A nanobody against the cysteine loop of thiosulfate sulfurtransferase PspE

A cysteine at the start of a short loop is the most distinctive residue of this site on thiosulfate sulfurtransferase PspE from Eubacteriales. The loop leads into a helix bearing both hydrophobic and basic side chains. Nothing here has been assayed, and every structure and every effect on binding is a model's prediction.

The target sequence is: MNICMMKAKELDYYKNEKGGILIDLRGAGEYRKDHIPGAVNVPYDTLERFAAVSDKRQLYLLYCDRGIMSLKAARRLAREGYQICALAGGLKAYREWQIYAD

The starting nanobody (VHH) is: QVQLQESGGGLVQPGGSLRLSCAASGRISSDSASSWFRQAPGKEREFVATALWDDGETFYADSVQGRFTVSRDNAKNTVYLQMNSLKPEDTAVYYCAIMQLVNGGREARYWGQGTQVTVSS

Computed backbone of the complex, before any changes:
């Protein structure tokens, strides 16, 4: 089982250079208020249905608000053969990194 | 409400070892995760390691894989980061974080105050 722990500064590399599809695991309400551009909303409780119709060769980049749900999801999907990165620290860490990068 | 206090930092030579401790006040649920982050001067805080406490699985940044180990002592309500084969680039303030799932599928995160680790000859 191989899960990559993606840092905030690496997200654009994984999305743009590795072709990862960015997945926001938060609820639809939180997603509508604010999300990382380009993210598809797949709430955590619907992830199994999403995965069932998804290509296992496709890299998925999972995030949640602070990183715990995305790690649990990544662990489960990686055990099923999916290629997964999880965003360490979640959306909050990504927003903190953006402040430094500006 | 959980409060965290890190300790165990200090000055160490390259190749040396340190064990950081993160003492928690308050209950840490089995649904929680413990993480270590670090921040060098002028840089963003970066991920180091995480442990999921429901099954004890651990995850590491590539830069520390094989050198650092996360563990805990439930009796002491304390999380540890064992750091071996230390390098100058490991110099940073190390922060402990605990993340818990709360009502509505939301996540709460608690930070410690940080402990300085300096790796220098």
């Amino acid at each position: 089982m191989n899960i990559c722990m993606m840092k905030a500064k690496e997200l654009d590399y994984y999305k743009n250079e590795k072709g990862g599809i960015l997945i926001d695991l938060r609820g639809a309400g939180e997603y509508r208020k604010d999300h990382i551009p380009g993210a598809v909303n797949v709430p955590y409780d619907t992830l199994e249905r999403f995965a069932a119709v998804s290509d296992k060769r496709q890299l998925y980049l999972l995030y949640c608000d602070r990183g715990i749900m995305s790690l649990k999801a990544a662990r489960r999907l990686a055990r099923e053969g999916y290629q997964i990165c999880a965003l360490a620290g979640g959306l909050k860490a990504y927003r903190e990194w953006q402040i430094y990068a500006d | 409400q959980v409060q965290l206090q890190e300790s165990g930092g200090g000055l160490v030579q390259p190749g040396g070892s340190l064990r950081l401790s993160c003492a928690a006040s308050g209950r840490i649920s089995s649904d929680s995760a413990s993480s270590w982050f670090r921040q060098a001067p002028g840089k963003e805080r970066e991920f180091v390691a995480t442990a999921l406490w429901d099954d004890g699985e651990t995850f590491y940044a590539d830069s520390v894989q094989g050198r650092f180990t996360v563990s805990r002592d439930n009796a002491k309500n304390t999380v540890y980061l064992q750091m071996n084969s230390l390098k100058p680039e490991d110099t940073a303030v190390y922060y402990c974080a605990i993340m818990q799932l709360v009502n509505g599928g939301r996540e709460a995160r608690y930070w410690g105050q940080g402990t300085q680790v300096t790796v220098s000859s």

Residues are numbered sequentially along each chain, without an antibody numbering scheme. In the starting complex, the binder's CDR3 meets the target loop beginning at Cys64, CDR2 lies along the helix around target Leu71 and Arg75, and the framework reaches target Lys7, Lys9 and Tyr100, among others. Each candidate makes one or more replacements in the best binder so far, the working design, and is compared with it.

The first candidate is Leu52→Val + Leu101→Arg. Leu52, in CDR2, rests against target Leu71 and Arg75, and Leu101, in CDR3, against target Ile68. Per the model, the pair probably lowers affinity. No reliable pose emerges, so the loss cannot be traced to particular contacts or to either replacement.

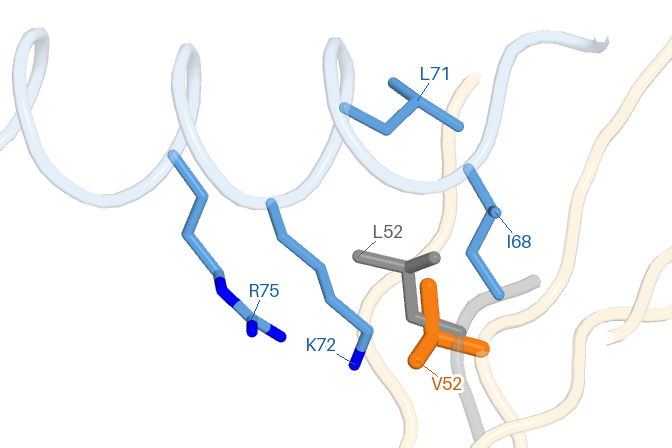
Leu52→Val, overlaid on the earlier pose, with the old side chain in gray, the new in orange, and target Ile68, Leu71, Lys72 and Arg75 in blue. Here and below, any dashes link polar atoms that lie close in one sampled model; the text follows the consensus of the predictions, so the two can differ.

Leu52→Phe changes only the leucine lying on target Leu71 and Arg75. Following this replacement, the complex shows greatly impaired predicted binding. The binder's placement is uncertain, but the ring may be too bulky for the space beside the helix.

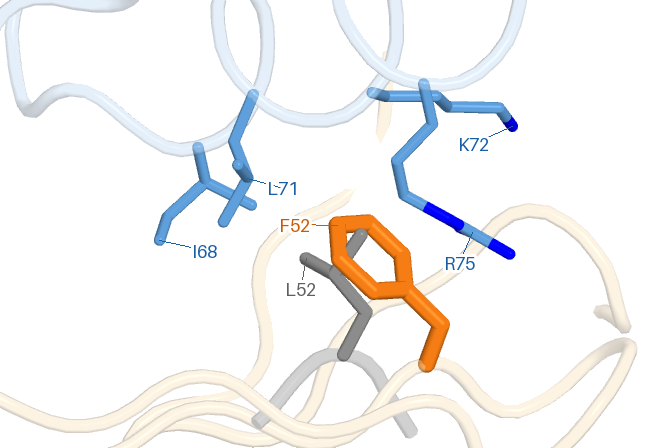
Leu52→Phe beside target Ile68, Leu71, Lys72 and Arg75.

With Leu52→Glu, it is an acid at the same contact that is evaluated, and the result is predicted to be a far looser binder than the working design. No dependable pose is found. Although target Arg75 is near, a carboxylate is presumably a poor partner for target Leu71.

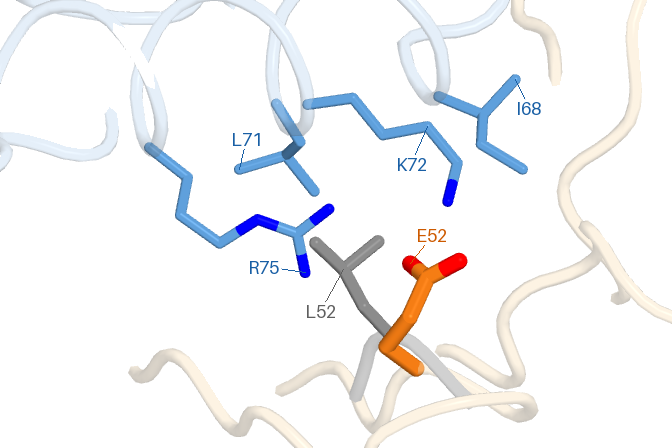
Leu52→Glu, overlaid on the earlier pose, near target Leu71 and Arg75.

Phe59→Leu alters a CDR2 residue that covers target Ile3, Met5 and Leu71. According to the model, it probably lowers affinity sharply. The new contacts are unresolved, though leucine may be too small to span this hydrophobic patch.

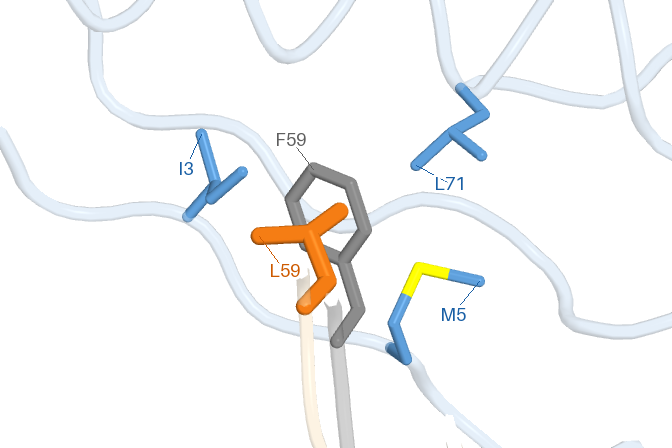
Phe59→Leu with target Ile3, Met5 and Leu71.

Gln100→Glu changes a CDR3 residue with no lasting hold on the target. After this replacement the complex shows improved computed binding, and the candidate becomes the working design. Glu100 also lacks a stable partner, but its neighbor Leu101 now reaches target Met69. The gain may reflect that packing or a general attraction to the basic site.

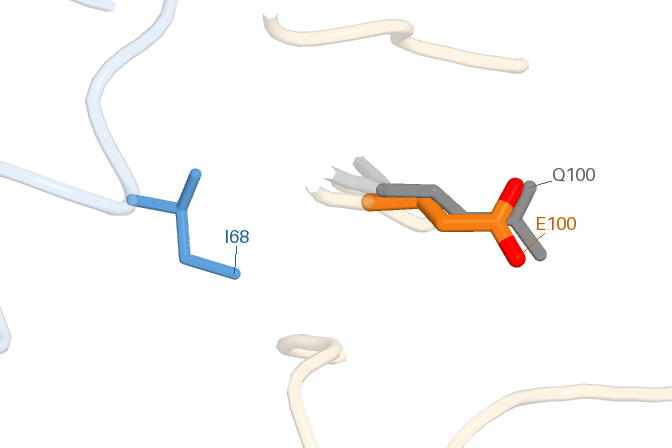
Gln100→Glu with target Ile68.

Glu107→Gln concerns the CDR3 residue that nestles against target Cys64, Arg66, Ile68 and Met69 and hydrogen-bonds to the backbone of Asp65, Arg66, Ile68 and Met69. The resulting nanobody is expected to bind far more loosely than the working design. It has no settled pose. A likely reason is that the loop's backbone NH groups form a cradle for an anion, which a neutral amide fills poorly.

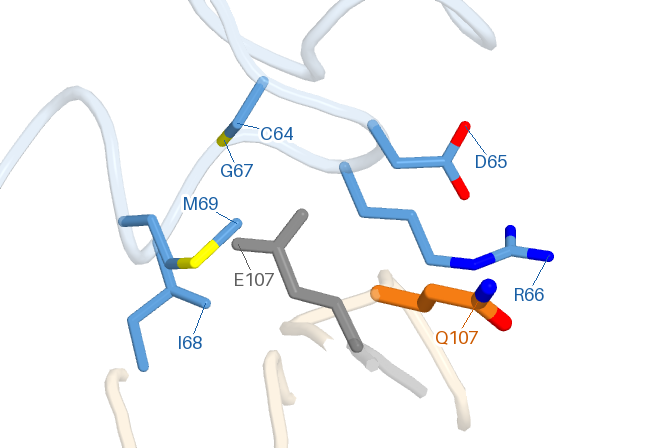
Glu107→Gln, overlaid on the earlier pose, at target Cys64 through Met69.

Leu101→Trp enlarges a side chain that now touches target Ile68, Met69 and Lys72. Per the model, affinity probably falls steeply. The complex cannot be placed with confidence, and the indole may simply not fit against the helix.

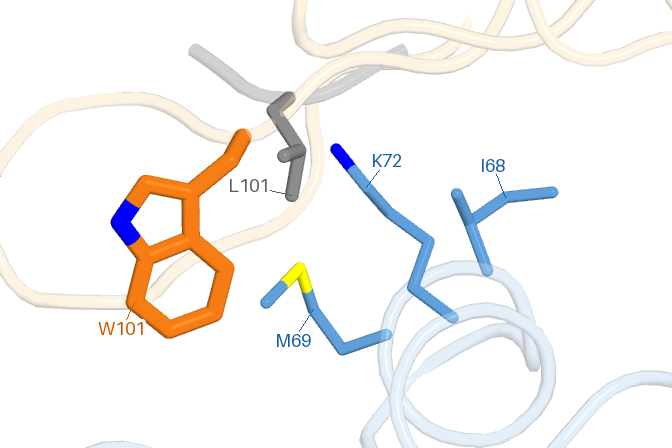
Leu101→Trp with target Ile68, Met69 and Lys72.

Asp31→Thr replaces a CDR1 residue that only grazes target Ile68 and Lys72. Following the change, predicted binding is severely impaired, and no clear pose remains. Such faint contacts do not explain so large a loss, although attraction to the lysine may contribute.

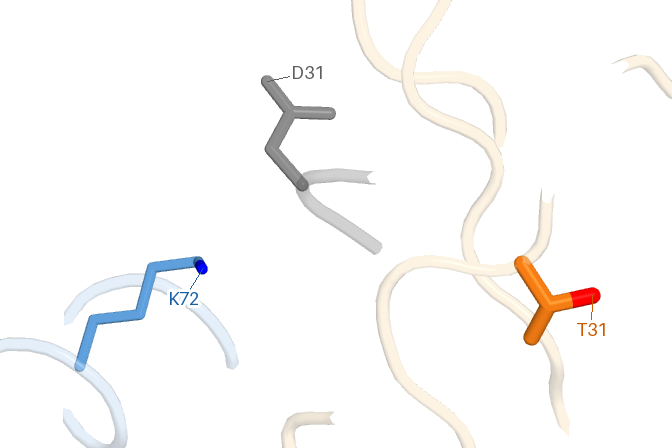
Asp31→Thr, overlaid on the earlier pose, near target Lys72.

Phe59→Leu is next evaluated with Glu100 present, again removing the ring from target Ile3, Met5 and Leu71. The result is modelled as a much looser binder than the working design. Its pose is unresolved, and the outcome again suggests that this patch needs a broad side chain.

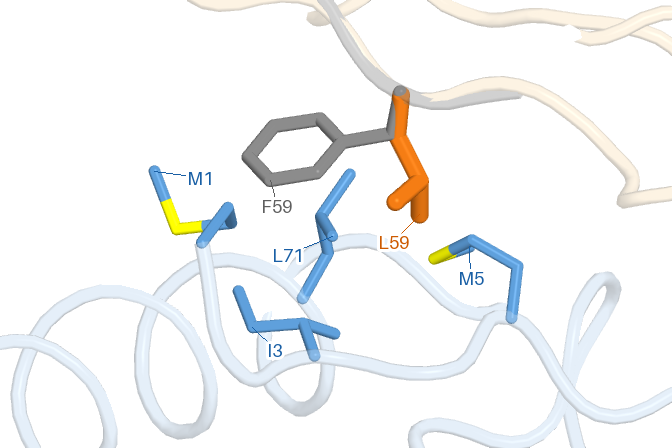
Phe59→Leu, overlaid on the earlier pose, with target Met1, Ile3, Met5 and Leu71.

Asp55→Ala + Leu101→Val alters a CDR2 acid paired with target Arg75 and Arg79, along with the leucine on target Ile68, Met69 and Lys72. The model indicates that the combination probably lowers affinity greatly. It yields no trustworthy pose, and the lost charge, the shorter side chain or both could be responsible.

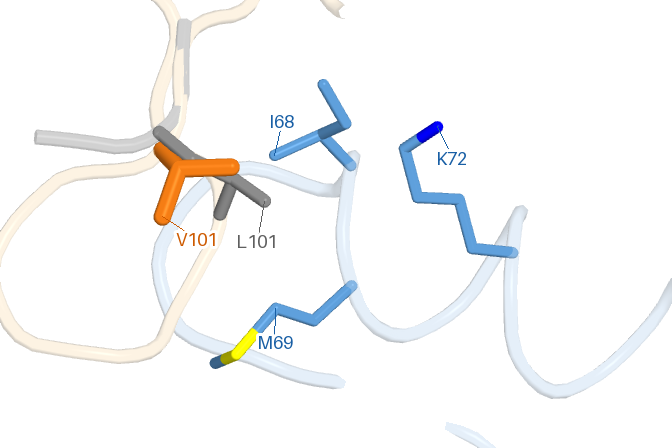
Leu101→Val, overlaid on the earlier pose, with target Ile68, Met69 and Lys72.

Asp54→Glu lengthens the CDR2 acid that bridges target Lys72 and Arg75. With this replacement, the complex shows much weaker computed binding, and its geometry is uncertain. Since the charge is unchanged, the extra methylene may carry the carboxylate out of register with its partners.

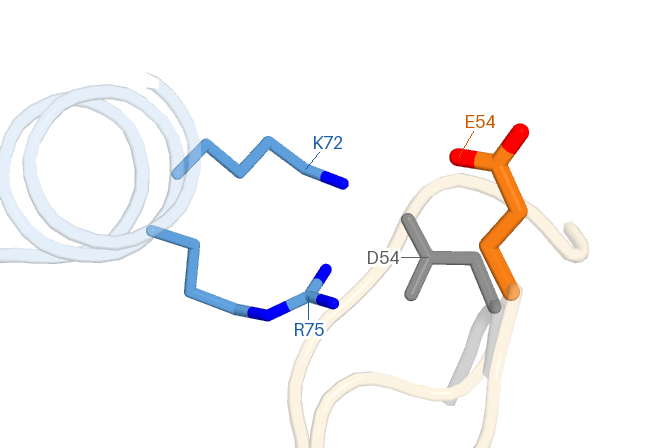
Asp54→Glu with target Lys72 and Arg75.

Arg109→Asp reverses a CDR3 charge that sits close to the likewise positive target Arg66. The resulting nanobody is predicted to be a far tighter binder than the working design, and takes its place. Asp109 forms salt bridges with target Arg66 and Lys92, and binder Met99 gains contact with target Ile68, while the backbone of binder Glu107 gives up a hydrogen bond to Arg66. Turning repulsion into attraction is the likely source of the gain.

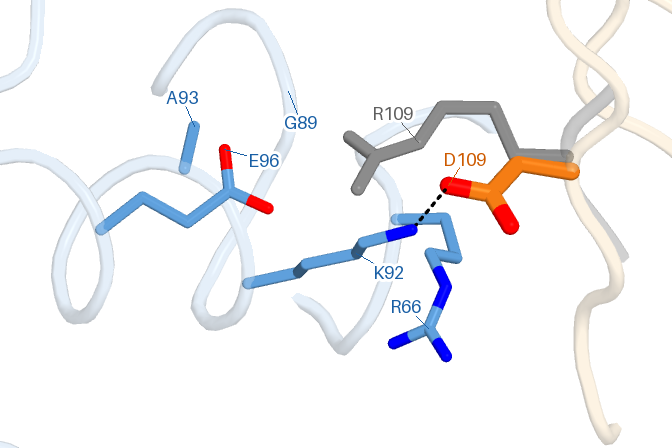
Arg109→Asp with target Arg66, Gly89, Lys92, Ala93 and Glu96.

Leu52→Phe is applied to this new working design, where the leucine still meets target Leu71 and Arg75. Per the model, it probably reduces affinity by a wide margin. No firm pose results, suggesting that the new salt bridges cannot offset a poor fit in CDR2.

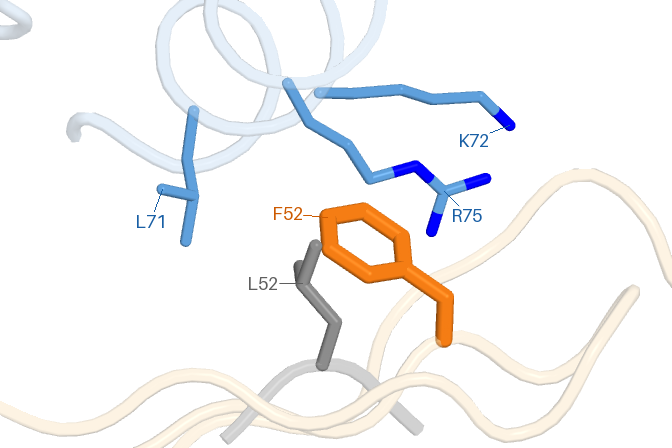
Leu52→Phe with target Leu71, Lys72 and Arg75.

Leu52→Phe + Glu107→Gln changes both that helix contact and the acid held by the target's cysteine loop. Following the pair, modelled binding is heavily impaired. The binder adopts a different pose, with Phe52 against target Arg49 and Val53 and Gln107 without a consistent partner. Disturbing both contacts plausibly leaves too little to hold the original orientation.

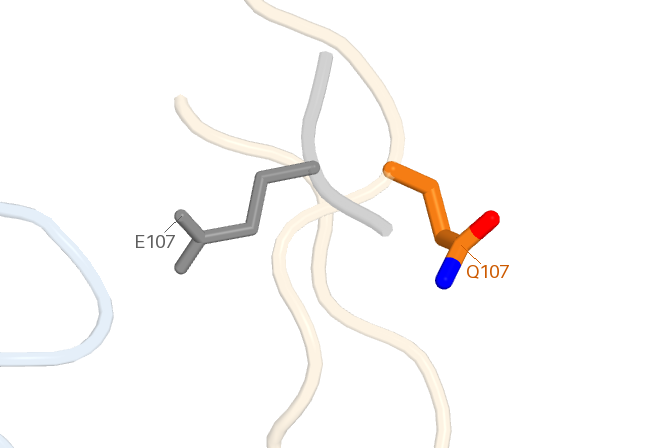
Glu107→Gln, with the old binder overlaid on the new pose and no target residue near enough to draw.

In Met99→Asn + Asp109→Met, the CDR3 residues under evaluation are the methionine on target Ile68 and the acid paired with target Arg66 and Lys92. The product is expected to bind much more loosely than the working design. Asn99 still touches Ile68, but Met109 makes no persistent contact. Binder Lys43 also loses its backbone hydrogen bond to target Tyr100, Glu44 its salt bridge to target Lys9, and Glu107 its bond to the backbone of target Asp65. Removal of the acid is a plausible cause, though the two replacements are not separated.

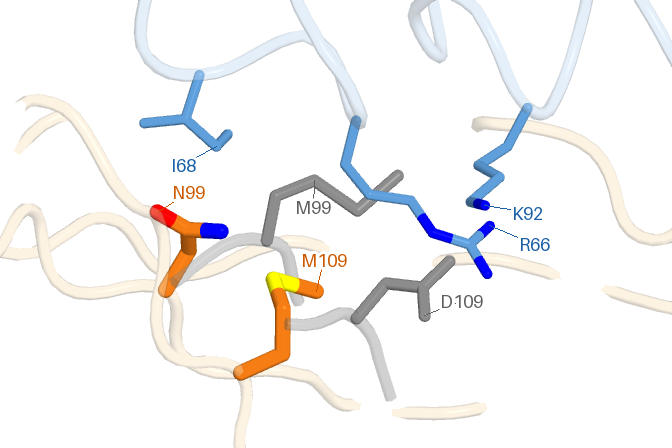
Met99→Asn + Asp109→Met with target Arg66, Ile68 and Lys92.

Glu107→Gln, now alone in the Asp109 background, neutralizes the residue bonded to the backbone of target Asp65, Arg66, Ile68 and Met69. By the model's estimate, it probably lowers affinity drastically. Gln107 stays at the loop but keeps only the hydrogen bond to Arg66. Elsewhere, binder Phe37 gains contact with target Gly89 and Glu57 pairs with target Arg75, while binder Glu44 and Glu46 lose their salt bridges to target Lys9 and Lys7, and binder Leu52 leaves target Leu71. Because glutamine is close to glutamate in shape, the loop appears to need the charge itself.

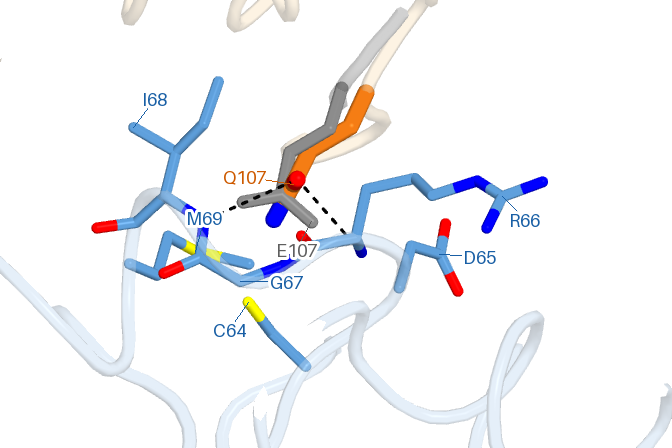
Glu107→Gln at target Cys64 through Met69.

Asp55→Glu + Val102→Leu lengthens both the acid between target Arg75 and Arg79 and a CDR3 residue with no regular target contact. Following these replacements, the complex shows improved predicted binding, and both enter the working design. Glu55 pairs with Arg79 alone, binder Glu57 gains a salt bridge to Arg75, and Leu102 still has no stable partner. The acids may share the arginines more favorably, but neither replacement can be credited alone.

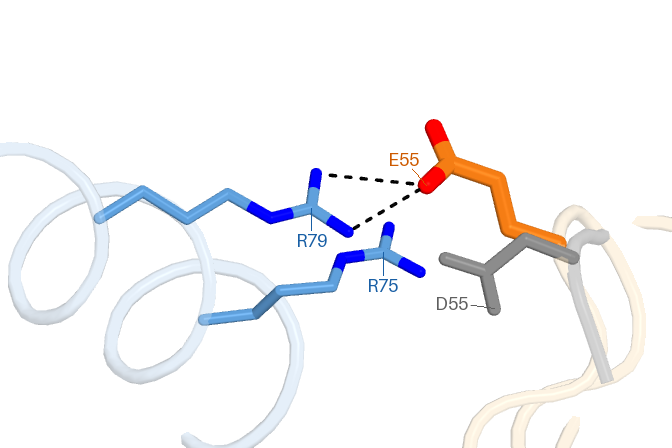
Asp55→Glu with target Arg75 and Arg79.

With Glu55→Tyr + Leu101→Trp, it is a pair of aromatic residues that is evaluated, in place of the acid paired with target Arg79 and the leucine on target Ile68, Met69 and Lys72. The result is computed to be a far looser binder than the working design, and it settles into no definite pose. Tryptophan alone is predicted to be very costly in an earlier background, so the tyrosine's share cannot be read from this candidate.

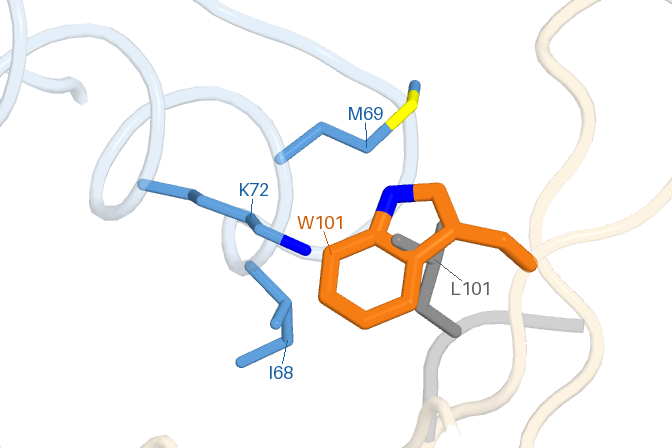
Leu101→Trp with target Ile68, Met69 and Lys72.

Glu55→Tyr by itself replaces the CDR2 acid that reaches target Arg79. Per the model, it probably lowers affinity greatly. Tyr55 lies against target Arg75, which binder Leu52 no longer touches, and the backbones of binder Gly42 and Lys43 lose their hydrogen bonds to target Tyr100. Aromatic packing seems a poor substitute for negative charge here.

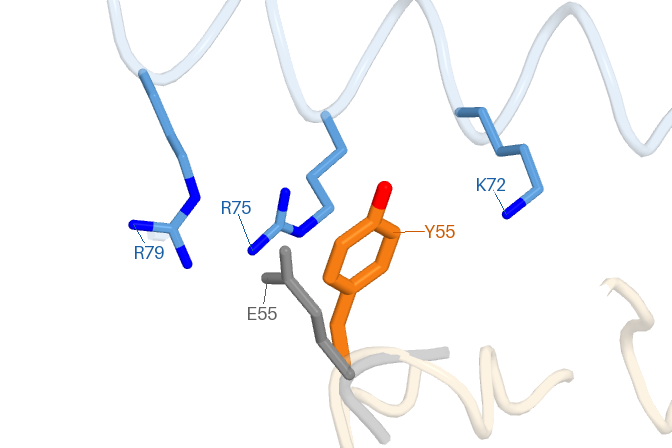
Glu55→Tyr with target Lys72, Arg75 and Arg79.

The best design overall carries Asp55→Glu + Gln100→Glu + Val102→Leu + Arg109→Asp. It is predicted to bind far more tightly than the starting nanobody, and its interface is modelled with confidence.

Its sequence is: QVQLQESGGGLVQPGGSLRLSCAASGRISSDSASSWFRQAPGKEREFVATALWDEGETFYADSVQGRFTVSRDNAKNTVYLQMNSLKPEDTAVYYCAIMELLNGGREADYWGQGTQVTVSS

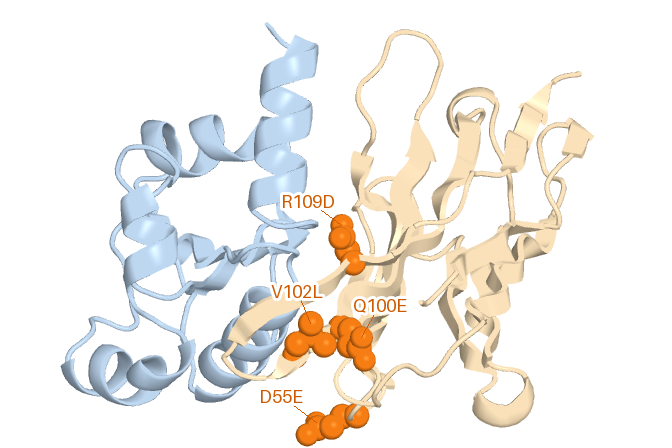
The whole final complex, with the target in pale blue, the binder in pale orange and the side chains that differ from the start as orange spheres.

The predictions favor a binder that meets this basic site with well-placed acids. Binder Glu107 sits against the backbone of the target's cysteine loop, Asp109 pairs with target Arg66 and Lys92, and Asp54, Glu55 and Glu57 follow target Lys72, Arg75 and Arg79 along the helix. Acids are also favored at binder position 31, which pairs with target Lys72 in the final complex, and at position 100, despite its lack of a steady partner. The hydrophobic contacts appear to depend on size, with leucine preferred at binder positions 52 and 101 and phenylalanine at 59, over target Ile3, Met5 and Leu71. The framework adds contacts through binder Glu44, Glu46 and Phe47, which no candidate tests. The predictions argue against a neutral amide at 107, a positive charge at 109, a longer acid at 54, threonine at 31, an acid at 52, leucine at 59, and aromatic rings at 52, 55 or 101.